Interviewer: A tryptophan sits on a helix of our target, a DUF4468 domain-containing protein from Flavobacteriaceae, amid hydrophobic and charged neighbours.

The target reads: MHTLFNTLFFVLIITFYSVNINNKTIVESYIEARNNYDISKIVTLVDSAYQEIYYDGTLEIKDIAHLKQTILFGKEIDSKIKLVSLTSKNNTVTTLEENSNYIDSALGRKLRTFKISYTFKNGKILKQKIEPIKGHKAIVKFNDACWDTFLKFCKKHDINYQSDTMDSDLGRSLKKALGRYVDAKNTIQSNE

The starting 64-residue minibinder reads: MSLIFMLIEYIIARASRNAKRNPKFRSIAERARRLRLMAYFDRPPPDQIRAAAEEILAELEEEE

Co-folded model of the target and the binder:
Amino acid sequence: MHTLFNTLFFVLIITFYSVNINNKTIVESYIEARNNYDISKIVTLVDSAYQEIYYDGTLEIKDIAHLKQTILFGKEIDSKIKLVSLTSKNNTVTTLEENSNYIDSALGRKLRTFKISYTFKNGKILKQKIEPIKGHKAIVKFNDACWDTFLKFCKKHDINYQSDTMDSDLGRSLKKALGRYVDAKNTIQSNE
Amino acid sequence: MSLIFMLIEYIIARASRNAKRNPKFRSIAERARRLRLMAYFDRPPPDQIRAAAEEILAELEEEE
């Protein structure tokens, strides 16, 4: 009787521990796949009802098709996720993730860090809940000023990076315009 | 897609339709496209995005 209860207790602990390790591995694999723009792998890691929701309930990514489009856009500007920390507990994975892309380096913009909660269904990521960290408003203000400087440059030089959709064509067009901005800045610095 | 992002896309589509004929519609479209990029890259608080979008919408409706 005592031995049977102890054995059942250990099995329950091992099962609980294994679920948390599996969820950690799923999120780590997802972030790696995002950084390699591996859409096929990402689709295997997320639930068919996958969504990304901002902390106030605002829907940012509504479904897998929207996720795919966002990844393809991000690929053109070298979007990367740096995993700063990860905690797996109670069928939830919480991370600190730092986001960067070529626009940040080209314009001297500050990187963004978010606290993200991943929830799961049937061993797949069902949802991300996204929360900015303290100080995010100041980063947004600084980055907006960097963007203003770039837009003035584009207007001055008749540079038009345009698309009606946030897709790969926009990403390529924007990267080309950013290249001209960087070249102009380097030329001015060299001539001084 | 959230109502905020649908509103931004609506503004872009409406203003772009008339941008070649009227510089004010071009300016409105450019401001809406900038707001869309900022929302995508920096994720400002959604209330800030909504307020900016509603201001642009009011200008669009006034010019029409």
């Amino acid at each position: 009787m005592h031995t049977l209860f102890n054995t059942l207790f250990f099995v329950l602990i091992i099962t609980f521990y294994s679920v948390n390790i599996n969820n950690k591995t799923i999120v780590e694999s997802y972030i790696e796949a995002r950084n390699n723009y591996d859409i096929s792998k990402i689709v295997t890691l997320v639930d068919s009802a996958y969504q990304e929701i901002y902390y106030d309930g605002t829907l940012e990514i509504k479904d897998i098709a929207h996720l795919k489009q966002t990844i393809l856009f991000g690929k053109e500007i070298d979007s990367k996720i740096k995993l700063v920390s990860l905690t797996s507990k109670n069928n939830t994975v919480t991370t600190l993730e730092e986001n960067s892309n070529y626009i940040d380096s080209a314009l001297g913009r500050k990187l963004r860090t978010f606290k993200i909660s991943y929830t799961f269904k049937n061993g797949k990521i069902l949802k991300q809940k996204i929360e900015p960290i303290k100080g995010h408003k100041a980063i947004v203000k600084f980055n907006d000023a960097c963007w203003d400087t770039f837009l003035k440059f584009c207007k001055k030089h008749d540079i038009n990076y345009q698309s009606d959709t946030m897709d790969s064509d926009l990403g390529r067009s924007l990267k080309k315009a950013l290249g001209r901005y960087v070249d102009a800045k380097n030329t001015i610095q060299s001539n001084e | 897609m959230s109502l905020i992002f649908m509103l931004i896309e609506y503004i872009i589509a409406r203003a772009s339709r008339n941008a070649k004929r009227n510089p004010k519609f071009r300016s409105i479209a450019e401001r809406a496209r900038r707001l869309r990029l900022m929302a995508y890259f920096d994720r400002p608080p959604p209330d800030q995005i909504r307020a900016a979008a509603e201001e642009i919408l009011a200008e669009l409706e006034e010019e029409e």

How should we take the results?

Designer: Every structure and every shift in binding is computed, with nothing measured. Each candidate mutates the incumbent, the best binder so far.

Interviewer: Can you tell me whether E9->N/R43->Y damages the interface?

Designer: Yes, predicted binding suffers. In the incumbent, R43 forms salt bridges with target E52 and E60 and lies against Y54, F114 and I130, while binder E9 only grazes target D164. The candidate cannot be placed reliably, so blaming the lost arginine is an inference.

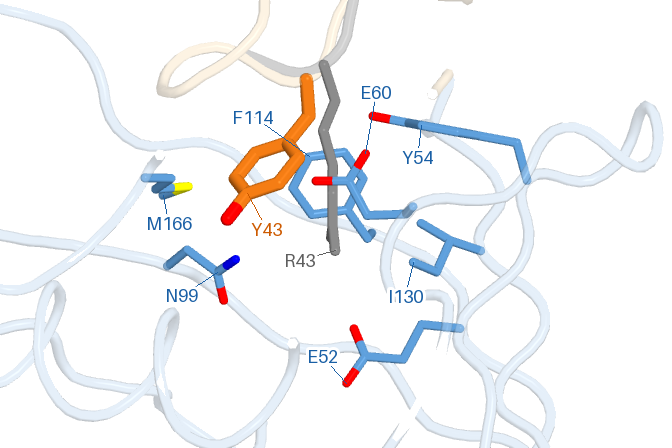
R43->Y near target E52, Y54 and E60, with the old side chain gray, the new one orange and target residues blue. Each close-up shows one of several predicted models, with close polar atoms joined by dashes; the discussion ignores those that don't recur across predictions.

Interviewer: Does R33->L/Y40->A compromise binding?

Designer: No, it is a predicted improvement and becomes the incumbent. Position 33 trades a hydrogen bond to target Q162 for packing against Y161, Q162 and L170, a plausible home for leucine. Alanine at 40 gives up target T70 and F73 and just brushes M166. Either mutation could be responsible.

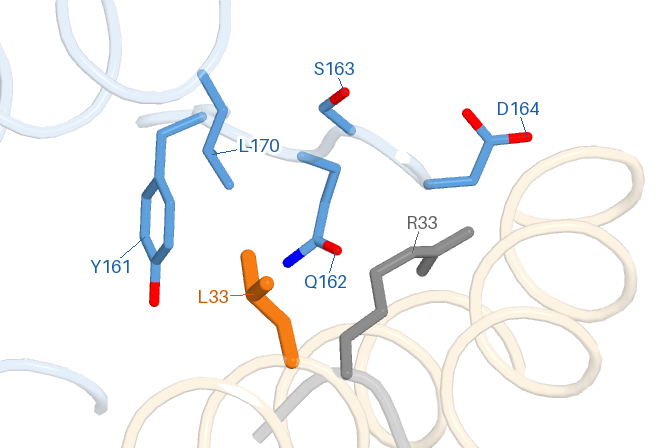
R33->L beside target Y161, Q162 and L170.

Interviewer: True or false: A13->E/L33->Y/R34->E/A40->Y binds less tightly than the incumbent.

Designer: True, as modelled. Binder R34 loses its salt bridges to target D144 and D148, acids that may repel the new glutamate. Binder Y33 hydrogen-bonds to target D164 but leaves Y161 and L170. Binder E13 has no stable partner, and Y40 meets target M166. The blame cannot be assigned to any single mutation.

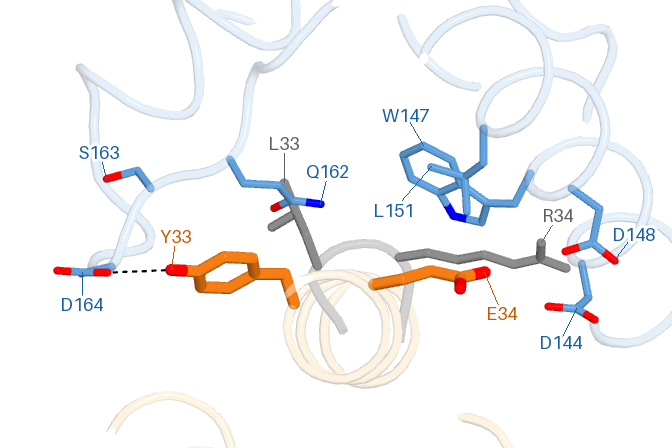
R34->E and L33->Y with target D144, D148, Q162 and D164.

Interviewer: In which direction does M1->L/R34->H push binding?

Designer: Downward, by prediction. Histidine retains contact with target W147 and L151 but, shorter and mostly neutral, loses the salt bridges without a replacement bond. The binder's first residue also shifts from target H66 to K62.

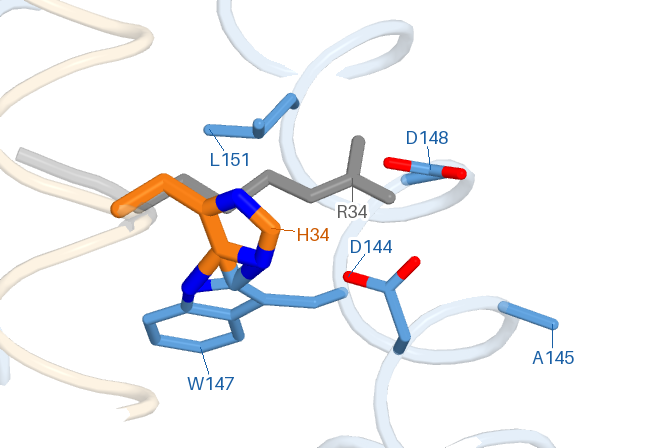
R34->H near target D144, W147, D148 and L151.

Interviewer: Would I12->Y/A13->M damage the interface?

Designer: No, predicted binding holds, and the incumbent stays. Both original residues touch target D164. The tyrosine instead reaches target Q162, S163, M166 and L170, and the methionine reaches T165. However, binder L33 loses target Q162 and binder L37 loses target M166, so gains and losses may cancel.

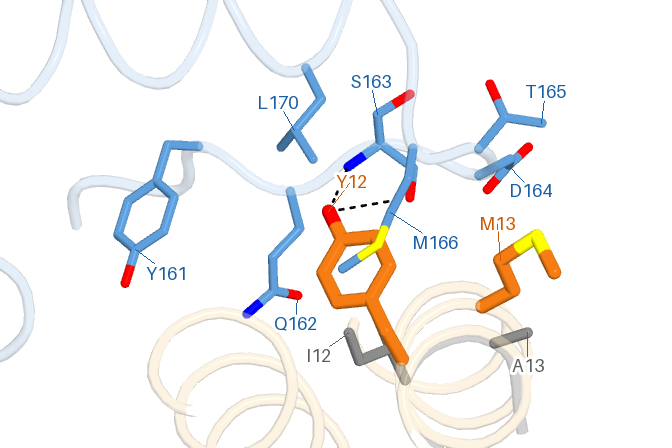
I12->Y/A13->M along the target loop from Y161 to M166.

Interviewer: Does L37->M/P46->I compromise binding relative to the incumbent?

Designer: Yes, it is predicted to. Methionine keeps target W147 and M166 but loses L174, suggesting that branched leucine fits this hydrophobic patch better. Isoleucine touches target D56 as proline does, though nearby binder P44 loses target V140, so either mutation may contribute.

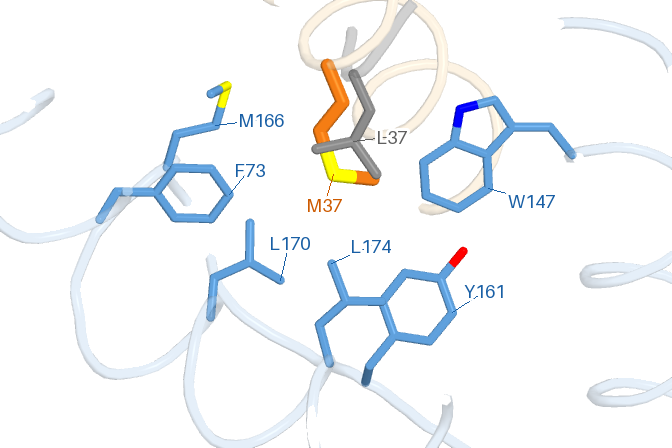
L37->M among target W147, M166 and L174.

Interviewer: True or false: L3->N/R34->N binds less tightly.

Designer: False; it is expected to bind more tightly, and both mutations carry forward. Binder N3 hydrogen-bonds to the backbone of target L59, where leucine has no lasting contact. Binder N34 surrenders the salt bridges but keeps target L151 and hydrogen-bonds to Y161. Binder S16, A29 and E30 also gain bonds to target D164 or Q162. Together these may outweigh the lost charge pairing.

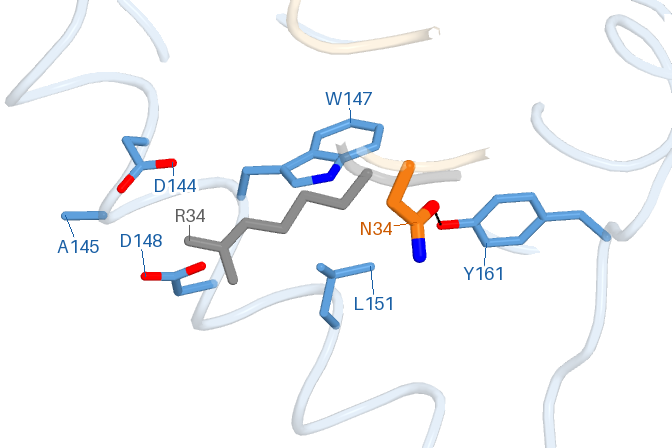
R34->N with target D144, D148, L151 and Y161.

Interviewer: Which way does N3->L/F41->M/D42->Y/P44->M move binding?

Designer: Sharply downward in the prediction, with no dependable placement to inspect. The incumbent's D42 pairs with target R109 and R112, which tyrosine cannot do by charge. That is a plausible cause, but the other mutations also alter residues touching target L59, F73 and V140.

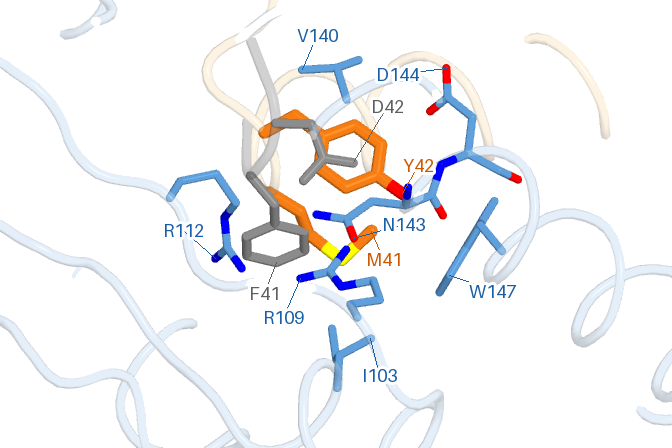
D42->Y and F41->M near target I103, R109 and R112.

Interviewer: Can you say whether L33->R/R43->F harms the interface?

Designer: Yes, computed binding suffers greatly. Binder F43 preserves the packing against target Y54, F114 and I130 but cannot form the salt bridge to E60. Binder R33 gains a bridge to target D164 while abandoning Y161 and L170. The incumbent's arrangement of charge and hydrophobicity seems the better match.

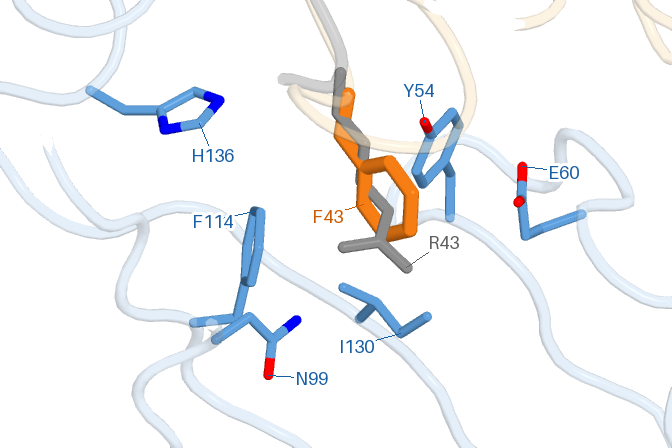
R43->F beside target Y54, E60, F114 and I130.

Interviewer: Does F5->H/E30->Q compromise binding?

Designer: Yes, severely, according to the prediction. Position 5 exchanges packing for a hydrogen bond with target E60. Position 30 loses its backbone bond to target Q162 and touches L151 instead. Binder N3 and S16 lose their hydrogen bonds too, hinting at a broader shift in how the binder sits.

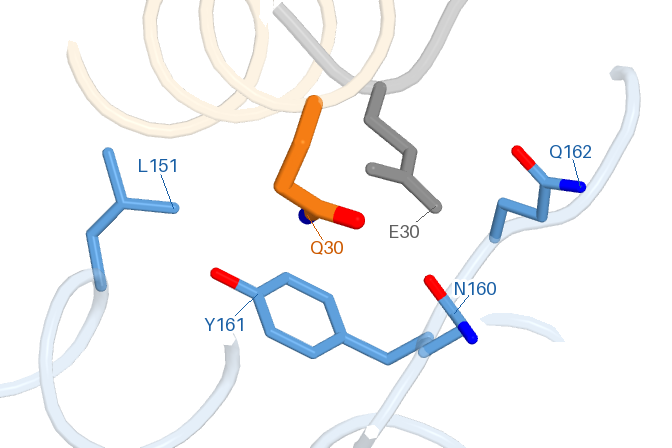
E30->Q near target L151, Y161 and Q162.

Interviewer: True or false: S16->R/E30->L weakens binding.

Designer: True, the modelled binding is weaker. Binder R16 turns a hydrogen bond with target D164 into a salt bridge, and binder L30 meets target L151 and Y161. But the backbone bonds from binder positions 29 and 30 to target Q162 disappear. With both gains and losses, the contacts don't clearly explain the decline.

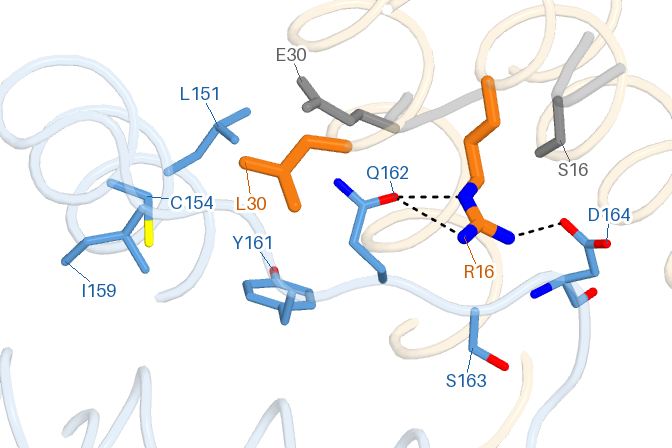
S16->R/E30->L with target L151, Y161, Q162 and D164.

Interviewer: In which direction does F41->V push binding?

Designer: Upward, by prediction, making this the incumbent. Phenylalanine rests against target F73, I77 and I103, whereas valine only skims that area. Elsewhere, binder F5 gains target Y54 and T58, and binder N34 bonds to target Q162, although other contacts go. Perhaps less bulk lets the binder settle more favorably.

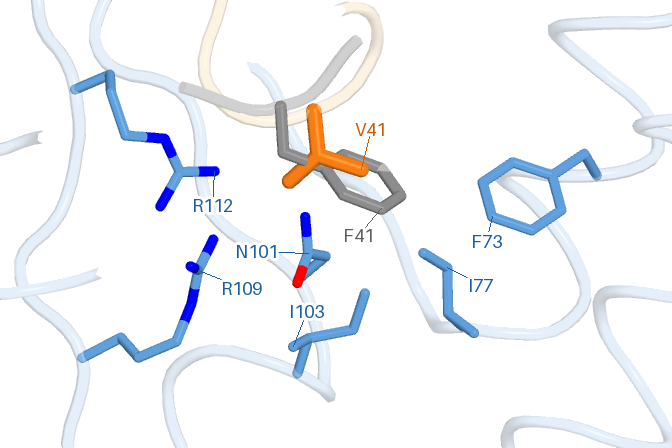
F41->V among target F73, I77, I103 and R112.

Interviewer: Would A51->E damage the interface?

Designer: No, binding is expected to hold, and the incumbent remains. Neither side chain makes lasting contact with the target from this spot on the binder's third helix.

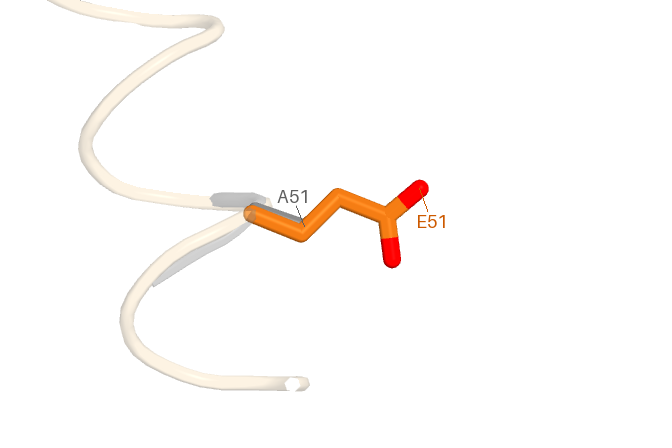
A51->E, with no target residue close enough to draw.

Interviewer: Does P45->S compromise binding?

Designer: No, it matches the incumbent in the prediction and is not kept. The loop proline leans on target K137, while serine grazes Y55, so that proline contact appears dispensable.

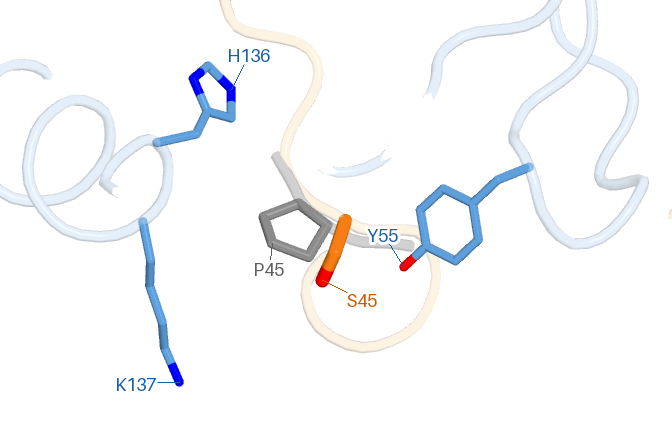
P45->S near target Y55, H136 and K137.

Interviewer: True or false: S2->D/I4->P/R26->N/Q48->D binds less tightly.

Designer: False; predicted binding tightens, and this becomes the incumbent. Position 48 goes from brushing target V140 and D144 to a salt bridge with K137. Position 4 still touches target T58, which binder P46 now also reaches, while positions 2 and 26 remain unengaged. The bridge is an attractive explanation, but no candidate isolates it.

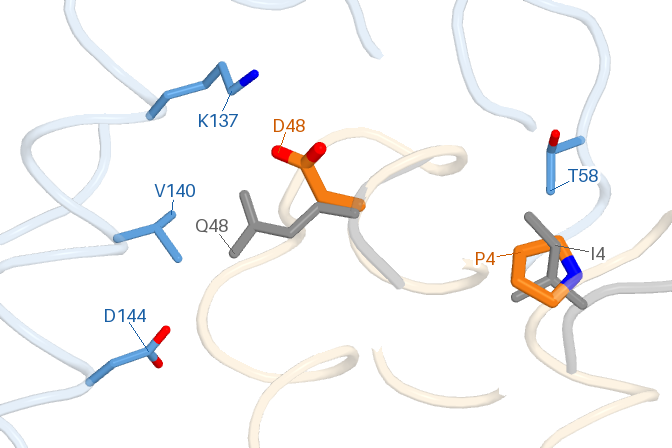
Q48->D and I4->P with target T58, K137, V140 and D144.

Interviewer: Where does L37->W/D48->R send binding?

Designer: Steeply downward, as computed. Tryptophan adds target I103 and L170 but loses F73, and may be too bulky for leucine's place. Arginine swaps the bridge to target K137 for one to D144. Either could hurt, despite the new contacts.

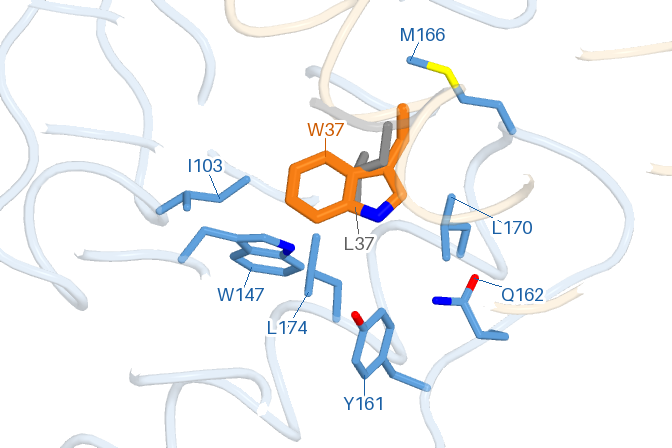
L37->W among target I103, W147, M166, L170 and L174.

Interviewer: Which design comes out best overall?

Designer: The incumbent carrying S2->D/L3->N/I4->P/R26->N/R33->L/R34->N/Y40->A/F41->V/Q48->D, predicted to bind far better than the start.

Its sequence is: MDNPFMLIEYIIARASRNAKRNPKFNSIAERALNLRLMAAVDRPPPDDIRAAAEEILAELEEEE

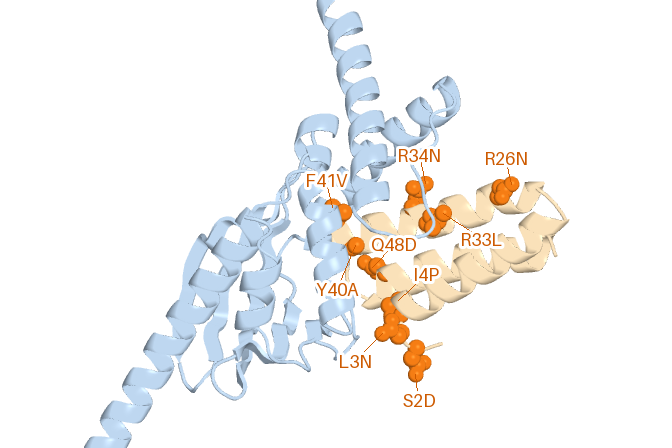
The whole final complex, target pale blue and binder pale orange, with side chains that differ from the start as orange spheres.

Interviewer: What does this target want from a binder?

Designer: The predictions favor modest hydrophobic side chains on the binder's second helix: leucine at 37 against target F73, W147, M166 and L174, leucine at 33, alanine at 40 and valine at 41. Of those, only valine's benefit is isolated.

Around them, they favor matched charges: binder D42 with target R109 and R112, binder R43 with target E52 and E60, and binder D48 with target K137. Asparagines at 3 and 34 supply hydrogen bonds to target loops, and binder F5 covers target Y54, T58 and E60. Binder positions 45 and 51 tolerate the substitutions tried.

With the caution that these mutations come in groups, the predictions argue against aromatics at binder 42 or 43, methionine or tryptophan at 37, glutamate or histidine at 34, and glutamine or leucine at 30.